The surface this nanobody covers is mostly helical, with charged side chains near the target's N-terminus, a polar and aromatic stretch just beyond, and a few loop residues at the rim. The target is a contact-dependent growth inhibition system immunity protein from Nocardiopsaceae, possibly just one domain of it.

Target sequence: METPEEKYKNLSYLFNCYLHQDWTIEGENLSEVFDSSQALQNLSGGIQREAETLLAEEYDNQFLDDIFFGQWGAGYEPEADGLDDWQHVLKEIVRYCDRYTEVE

Starting nanobody: QVQLVESGGGLVQAGDSLRLSCAASGLTSSKYAMGWFRQAPGREREFVASITWLGNTRYGTDSVKGRFAISRDNAKNTMYLQMNSLKPEDTAVYYCAALVVTDDNTAEYYWGQGTQVTVSS

Every structure and binding change here is a computational prediction, not an experimental observation. Residues are numbered sequentially along each chain, without an antibody numbering scheme.

At the start, the nanobody's framework lies against target E5 and E6, CDR3 runs across target K9, N10 and Y13, and CDR1 and CDR2 reach toward target N16 and H20. A script picks the replacements, and each step is compared with the working design, meaning the best one so far.

A33K in CDR1 with Y109Q in CDR3 appears to impair binding severely. Binder A33 originally touches target N16, while Y109 lies against target E5, E6 and K9 and hydrogen bonds to S12. The variant cannot be placed reliably on the target. Losing the broad ring or crowding in a long lysine could each be responsible.

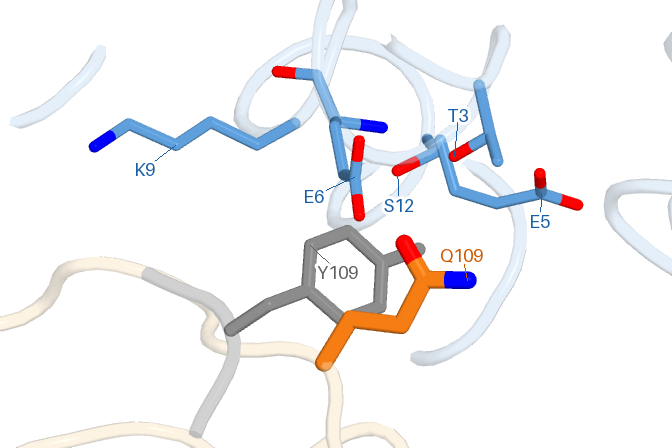
Y109Q near target E5, E6, K9 and S12, with the old side chain gray, the new one orange and target residues blue. Dashes in these pictures mark polar contacts in a single prediction; the text goes by what most predictions agree on, which may be fewer bonds.

L99I, in CDR3: predicted binding deteriorates sharply. The leucine rests on target S12 and Y13, and with isoleucine no dependable complex emerges. The two are equally large and similarly greasy, so I suspect shape: isoleucine branches next to the backbone, where there may be no room.

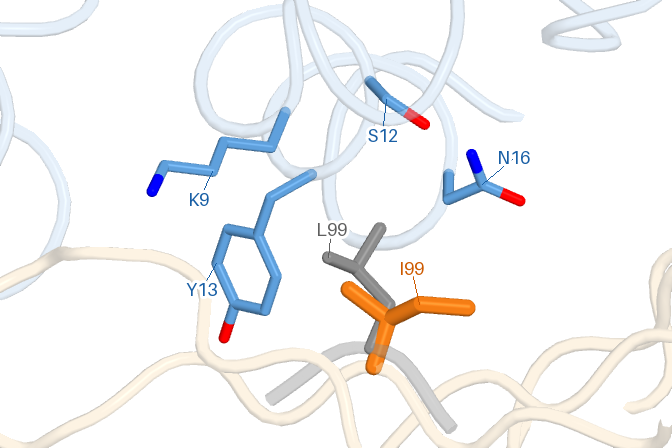
L99I laid onto the earlier pose, near target K9, S12, Y13 and N16.

R58Y, in CDR2, leaves predicted affinity about where it is. The arginine hydrogen bonds to target N16 and the backbone of Q71 and W72. Tyrosine only leans on target G73, and binder N56 also lets go of target H20. The contacts don't explain why this costs so little. The starting sequence remains the working design.

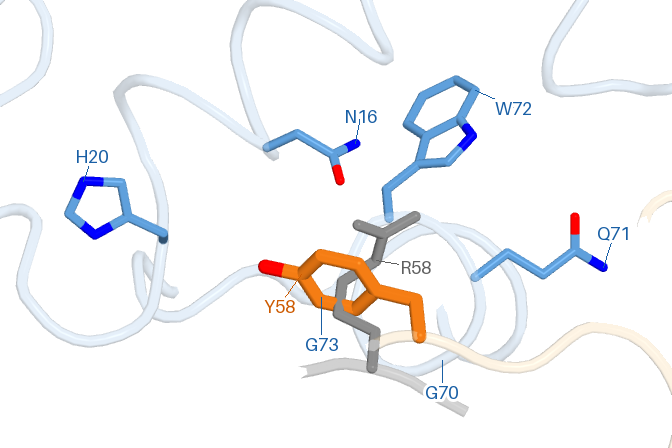
R58Y beside target N16, Q71, W72 and G73.

Predicted affinity for the V101P variant goes up. This CDR3 position touches target Y13 and L43 both before and after the replacement. Proline keeps a compact nonpolar surface against that pair while restricting the backbone, so it may help hold the loop in its bound shape. V101P enters the working design.

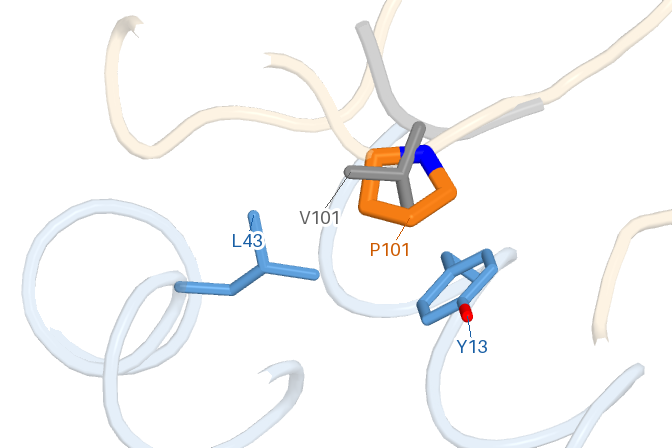
V101P against target Y13 and L43.

A107K with Y109N, both in CDR3, is predicted to be far weaker than the working design. Binder A107 tucks in near target N10 and Y13, its backbone hydrogen bonded to N10. Y109 still covers target E5, E6 and K9, now bonding to the E5 backbone. The variant has no trustworthy bound arrangement. Lysine may be too long and too close to target K9, but the missing ring could matter as much.

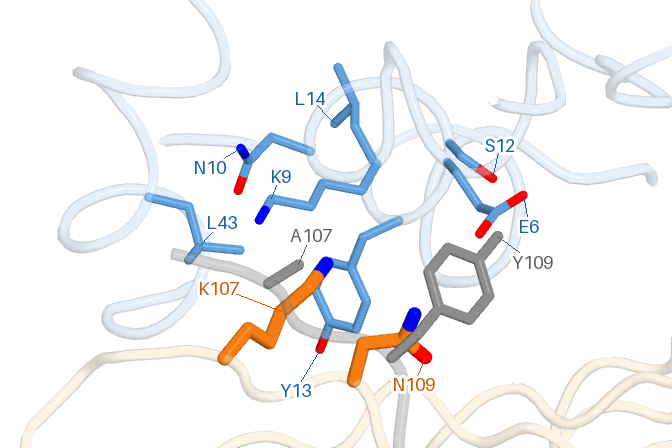
A107K and Y109N laid onto the earlier pose, near target E6, K9, N10 and Y13.

A33S in CDR1 with L99F in CDR3 appears to weaken binding greatly. The original residues touch target N16 and the S12/Y13 pair, respectively, and the model cannot settle on a placement for the variant. A bulky phenylalanine would fit the idea that position 99 is cramped, though the serine may contribute too.

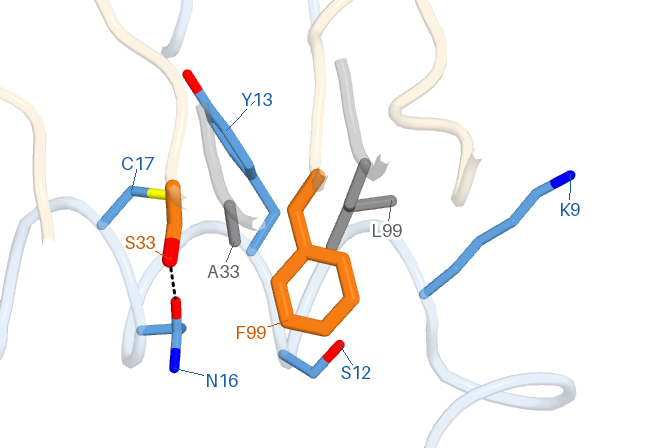
L99F and A33S near target S12, Y13 and N16.

R58Y again, now with P101 present: predicted binding holds roughly steady. Here the arginine has a salt bridge to target E5 and hydrogen bonds to N16 and the Q71 backbone. Tyrosine instead touches target G73 and bonds to its backbone, while binder R45 switches its salt bridge from target E6 to E5. The exchanges seem to cancel, and the working design keeps R58.

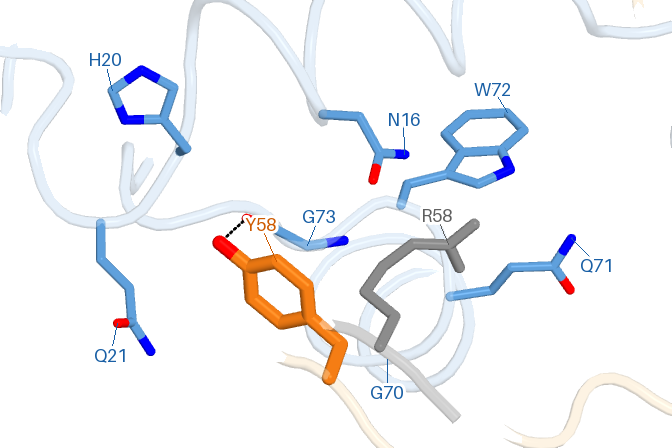
R58Y near target N16, Q71, W72 and G73.

N105L, in CDR3, weakens predicted affinity. Either side chain touches target N42, and the variant even adds a contact between binder R58 and target N16, so the contacts offer no clear cause. Perhaps asparagine better suits a polar neighbor or the local turn of the loop. N105 stays.

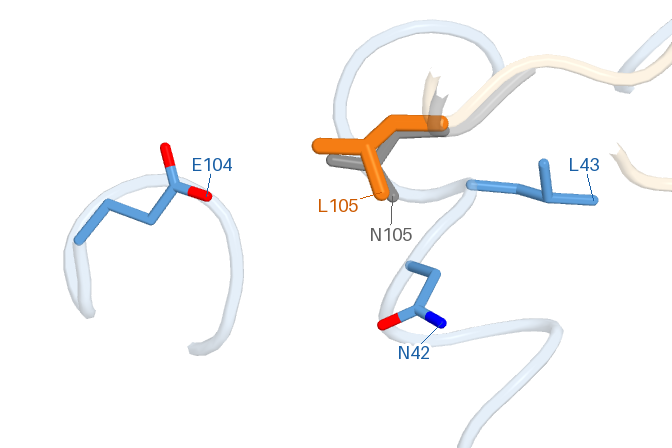
N105L beside target N42 and L43.

With T52N in CDR2 and P101R in CDR3, predicted affinity falls steeply. Binder T52 sits against target N16, and P101 against Y13 and L43, but the variant's position on the target is uncertain. Arginine would put a long, charged chain on a nonpolar patch and free up the loop. That is a plausible cause, although T52N is never tested separately.

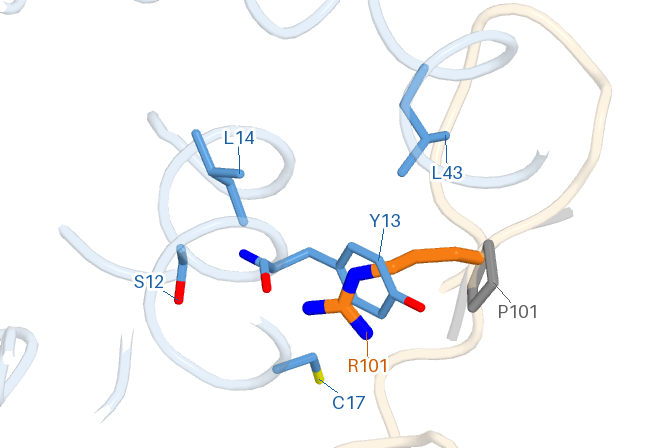
P101R laid onto the earlier pose, near target Y13 and L43.

Y109R alone comes out far weaker than the working design in the prediction. You might expect a positive charge to suit target E5 and E6, yet no convincing complex forms. The tyrosine also lies along target K9, which could repel arginine. More generally, this CDR3 position seems to need a flat ring spread over the carbon portions of those side chains.

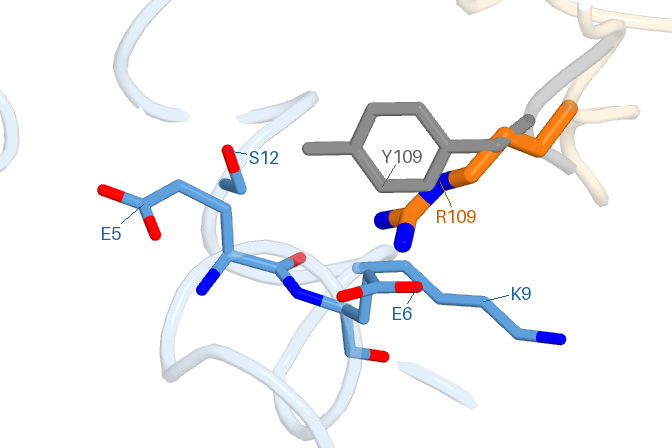
Y109R laid onto the earlier pose, near target E5, E6 and K9.

S29I in CDR1 with R58W in CDR2 appears to impair binding heavily. Binder S29 only grazes target Y13, whereas R58 engages target E5, N16, Q71 and W72. No reliable placement is found for the variant. Since tyrosine is tolerated at 58, losing arginine is an unlikely explanation by itself. Tryptophan may be too bulky, or isoleucine may disturb CDR1.

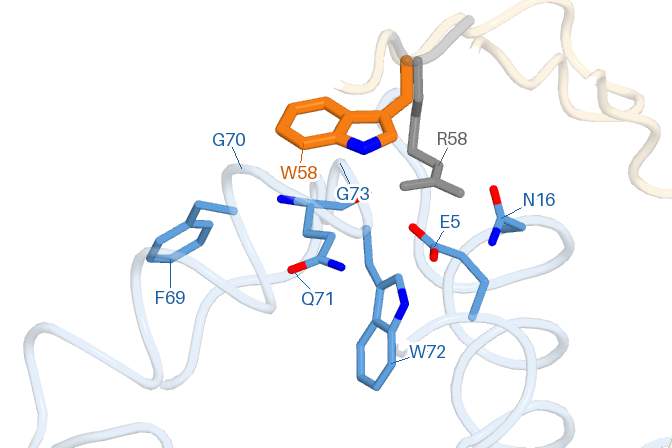
R58W laid onto the earlier pose, near target E5, N16, Q71 and W72.

A33I, in CDR1: predicted binding improves. Alanine touches target N16, whereas isoleucine reaches Y13 and C17. Binder W53 joins it against both, and T52 also meets C17. This small hydrophobic cluster apparently outweighs the loss of binder K31's salt bridge to target E26 and R58's hydrogen bond to N16. A33I is carried forward alongside V101P.

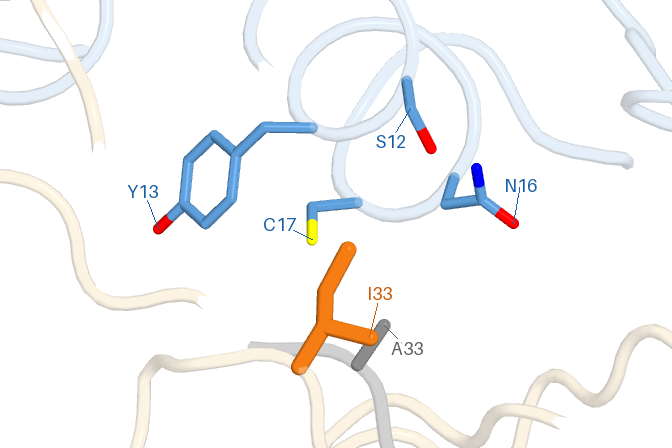
A33I among target Y13, N16 and C17.

K31R in CDR1 with T106D in CDR3 leaves predicted affinity essentially as is. Position 31 hydrogen bonds to target Y13 through its backbone, which either residue can do. Aspartate at 106 keeps the hydrogen bond to target N10 and gains a salt bridge to R49. However, it also sits near the like-charged target E50, and binder E108 loses its salt bridge to target K9. The gains and losses may offset each other, and neither replacement is kept.

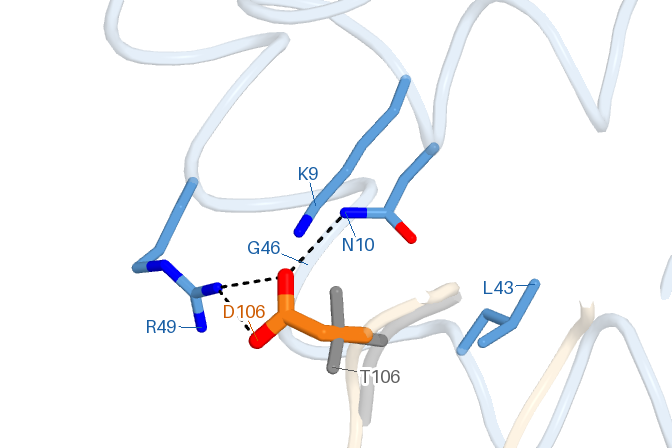
T106D near target K9, N10 and R49.

Predicted affinity for the variant with R58Y in CDR2 and D104H in CDR3 rises. Tyrosine gives up arginine's salt bridge to target E5 and its bond to the Q71 backbone, but stays against N16 and W72 and bonds to the N16 backbone. Position 104 merely brushes target N42 either way. R58Y alone made little difference before I33 arrived, so the gain could come from the new surroundings, the histidine or the combination. Both replacements join the working design.

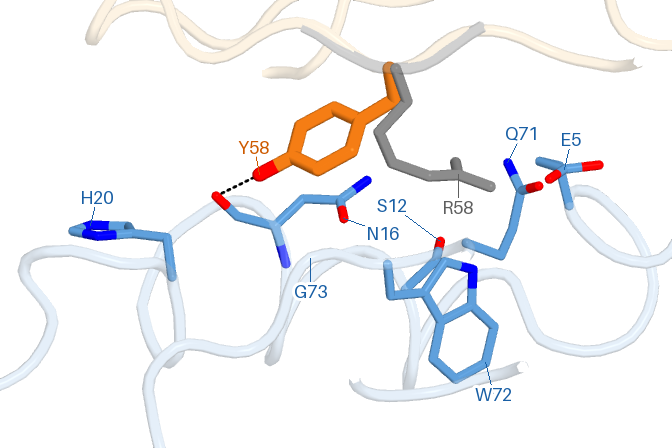
R58Y near target E5, N16, Q71 and W72.

I33W is predicted to be weaker than the working design. Tryptophan at this CDR1 position trades isoleucine's contacts with target Y13 and C17 for one with N16. The whole nanobody shifts, rearranging the framework contacts around target E5 and E6. The space seems large enough for isoleucine but too small for an indole ring, and I33 stays.

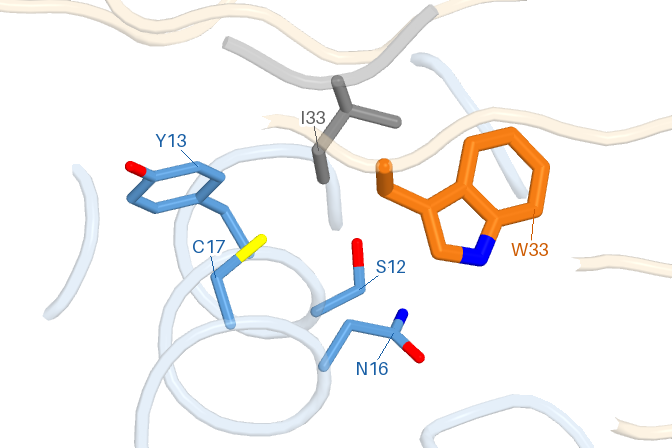
I33W near target Y13, N16 and C17.

E108D with Y109D, in CDR3, appears to damage binding badly. Binder E108 forms a salt bridge with target K9, and Y109 covers E5, E6 and K9. The variant yields no credible docked structure. The shorter acid at 108 may fall short of the lysine, while aspartate at 109 both removes the ring and brings negative charge toward the target's glutamates.

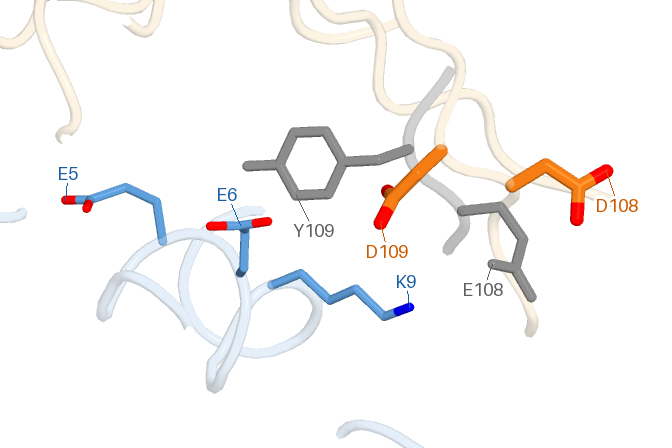
E108D and Y109D laid onto the earlier pose, near target E5, E6 and K9.

W53G with L54W, in CDR2: predicted binding deteriorates greatly. Glycine has no lasting contact where W53 covered target Y13 and C17. The new tryptophan at 54 gives up leucine's contact with target H20 and only skims C17. Binder I33 also loses target Y13, and Y58 loses N16. Binder K31 regains its salt bridge to target E26, but that apparently cannot make up for the broken cluster.

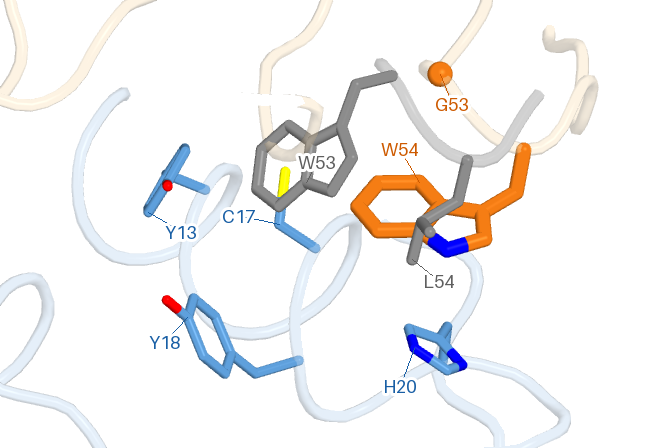
W53G and L54W near target Y13, C17 and H20.

Y109S, in CDR3, sharply weakens predicted affinity. Serine does hydrogen bond to target E6, but the ring's coverage of E5, E6 and K9 is gone. Binder F37 also loses target E5, and A107 loses L43. Serine keeps a hydroxyl and adds no charge, which suggests that the ring is what matters.

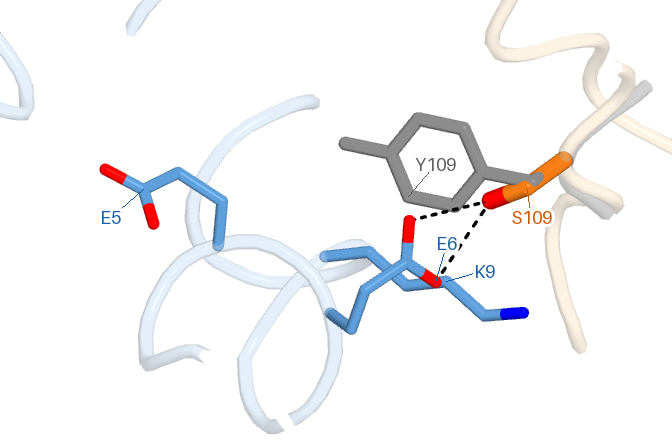
Y109S beside target E5, E6 and K9.

The best design overall carries A33I, R58Y, V101P and D104H. It is predicted to bind far better than the starting nanobody, and its interface is modelled with confidence.

Final nanobody: QVQLVESGGGLVQAGDSLRLSCAASGLTSSKYIMGWFRQAPGREREFVASITWLGNTYYGTDSVKGRFAISRDNAKNTMYLQMNSLKPEDTAVYYCAALVPTDHNTAEYYWGQGTQVTVSS

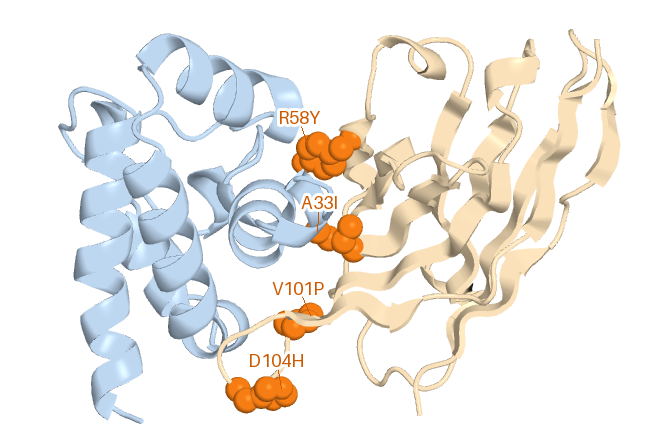
The whole final complex, with the target pale blue, the binder pale orange and the side chains that differ from the start as orange spheres.

For this target, the predictions favor a tyrosine at binder 109 spread over target E5, E6 and K9, flanked by framework F37, R45, F47 and W111 and by E108's salt bridge to K9. Around target Y13, C17 and L43 they favor closely fitted nonpolar side chains: isoleucine at binder 33, tryptophan at 53 and proline at 101. Binder 99 is best left as leucine and 105 as asparagine, with T106 and the A107 backbone hydrogen bonding to target N10. Position 58 accepts arginine or tyrosine beside target N16 and W72, and the best design pairs that tyrosine with H104.

The predictions argue against polar or charged substitutes for the ring at binder 109, isoleucine at 99, leucine at 105 and excess bulk at 33. They also discourage dismantling the CDR2 contacts around W53 and L54. A new salt bridge or hydrogen bond is a poor trade here if it costs well-fitted packing.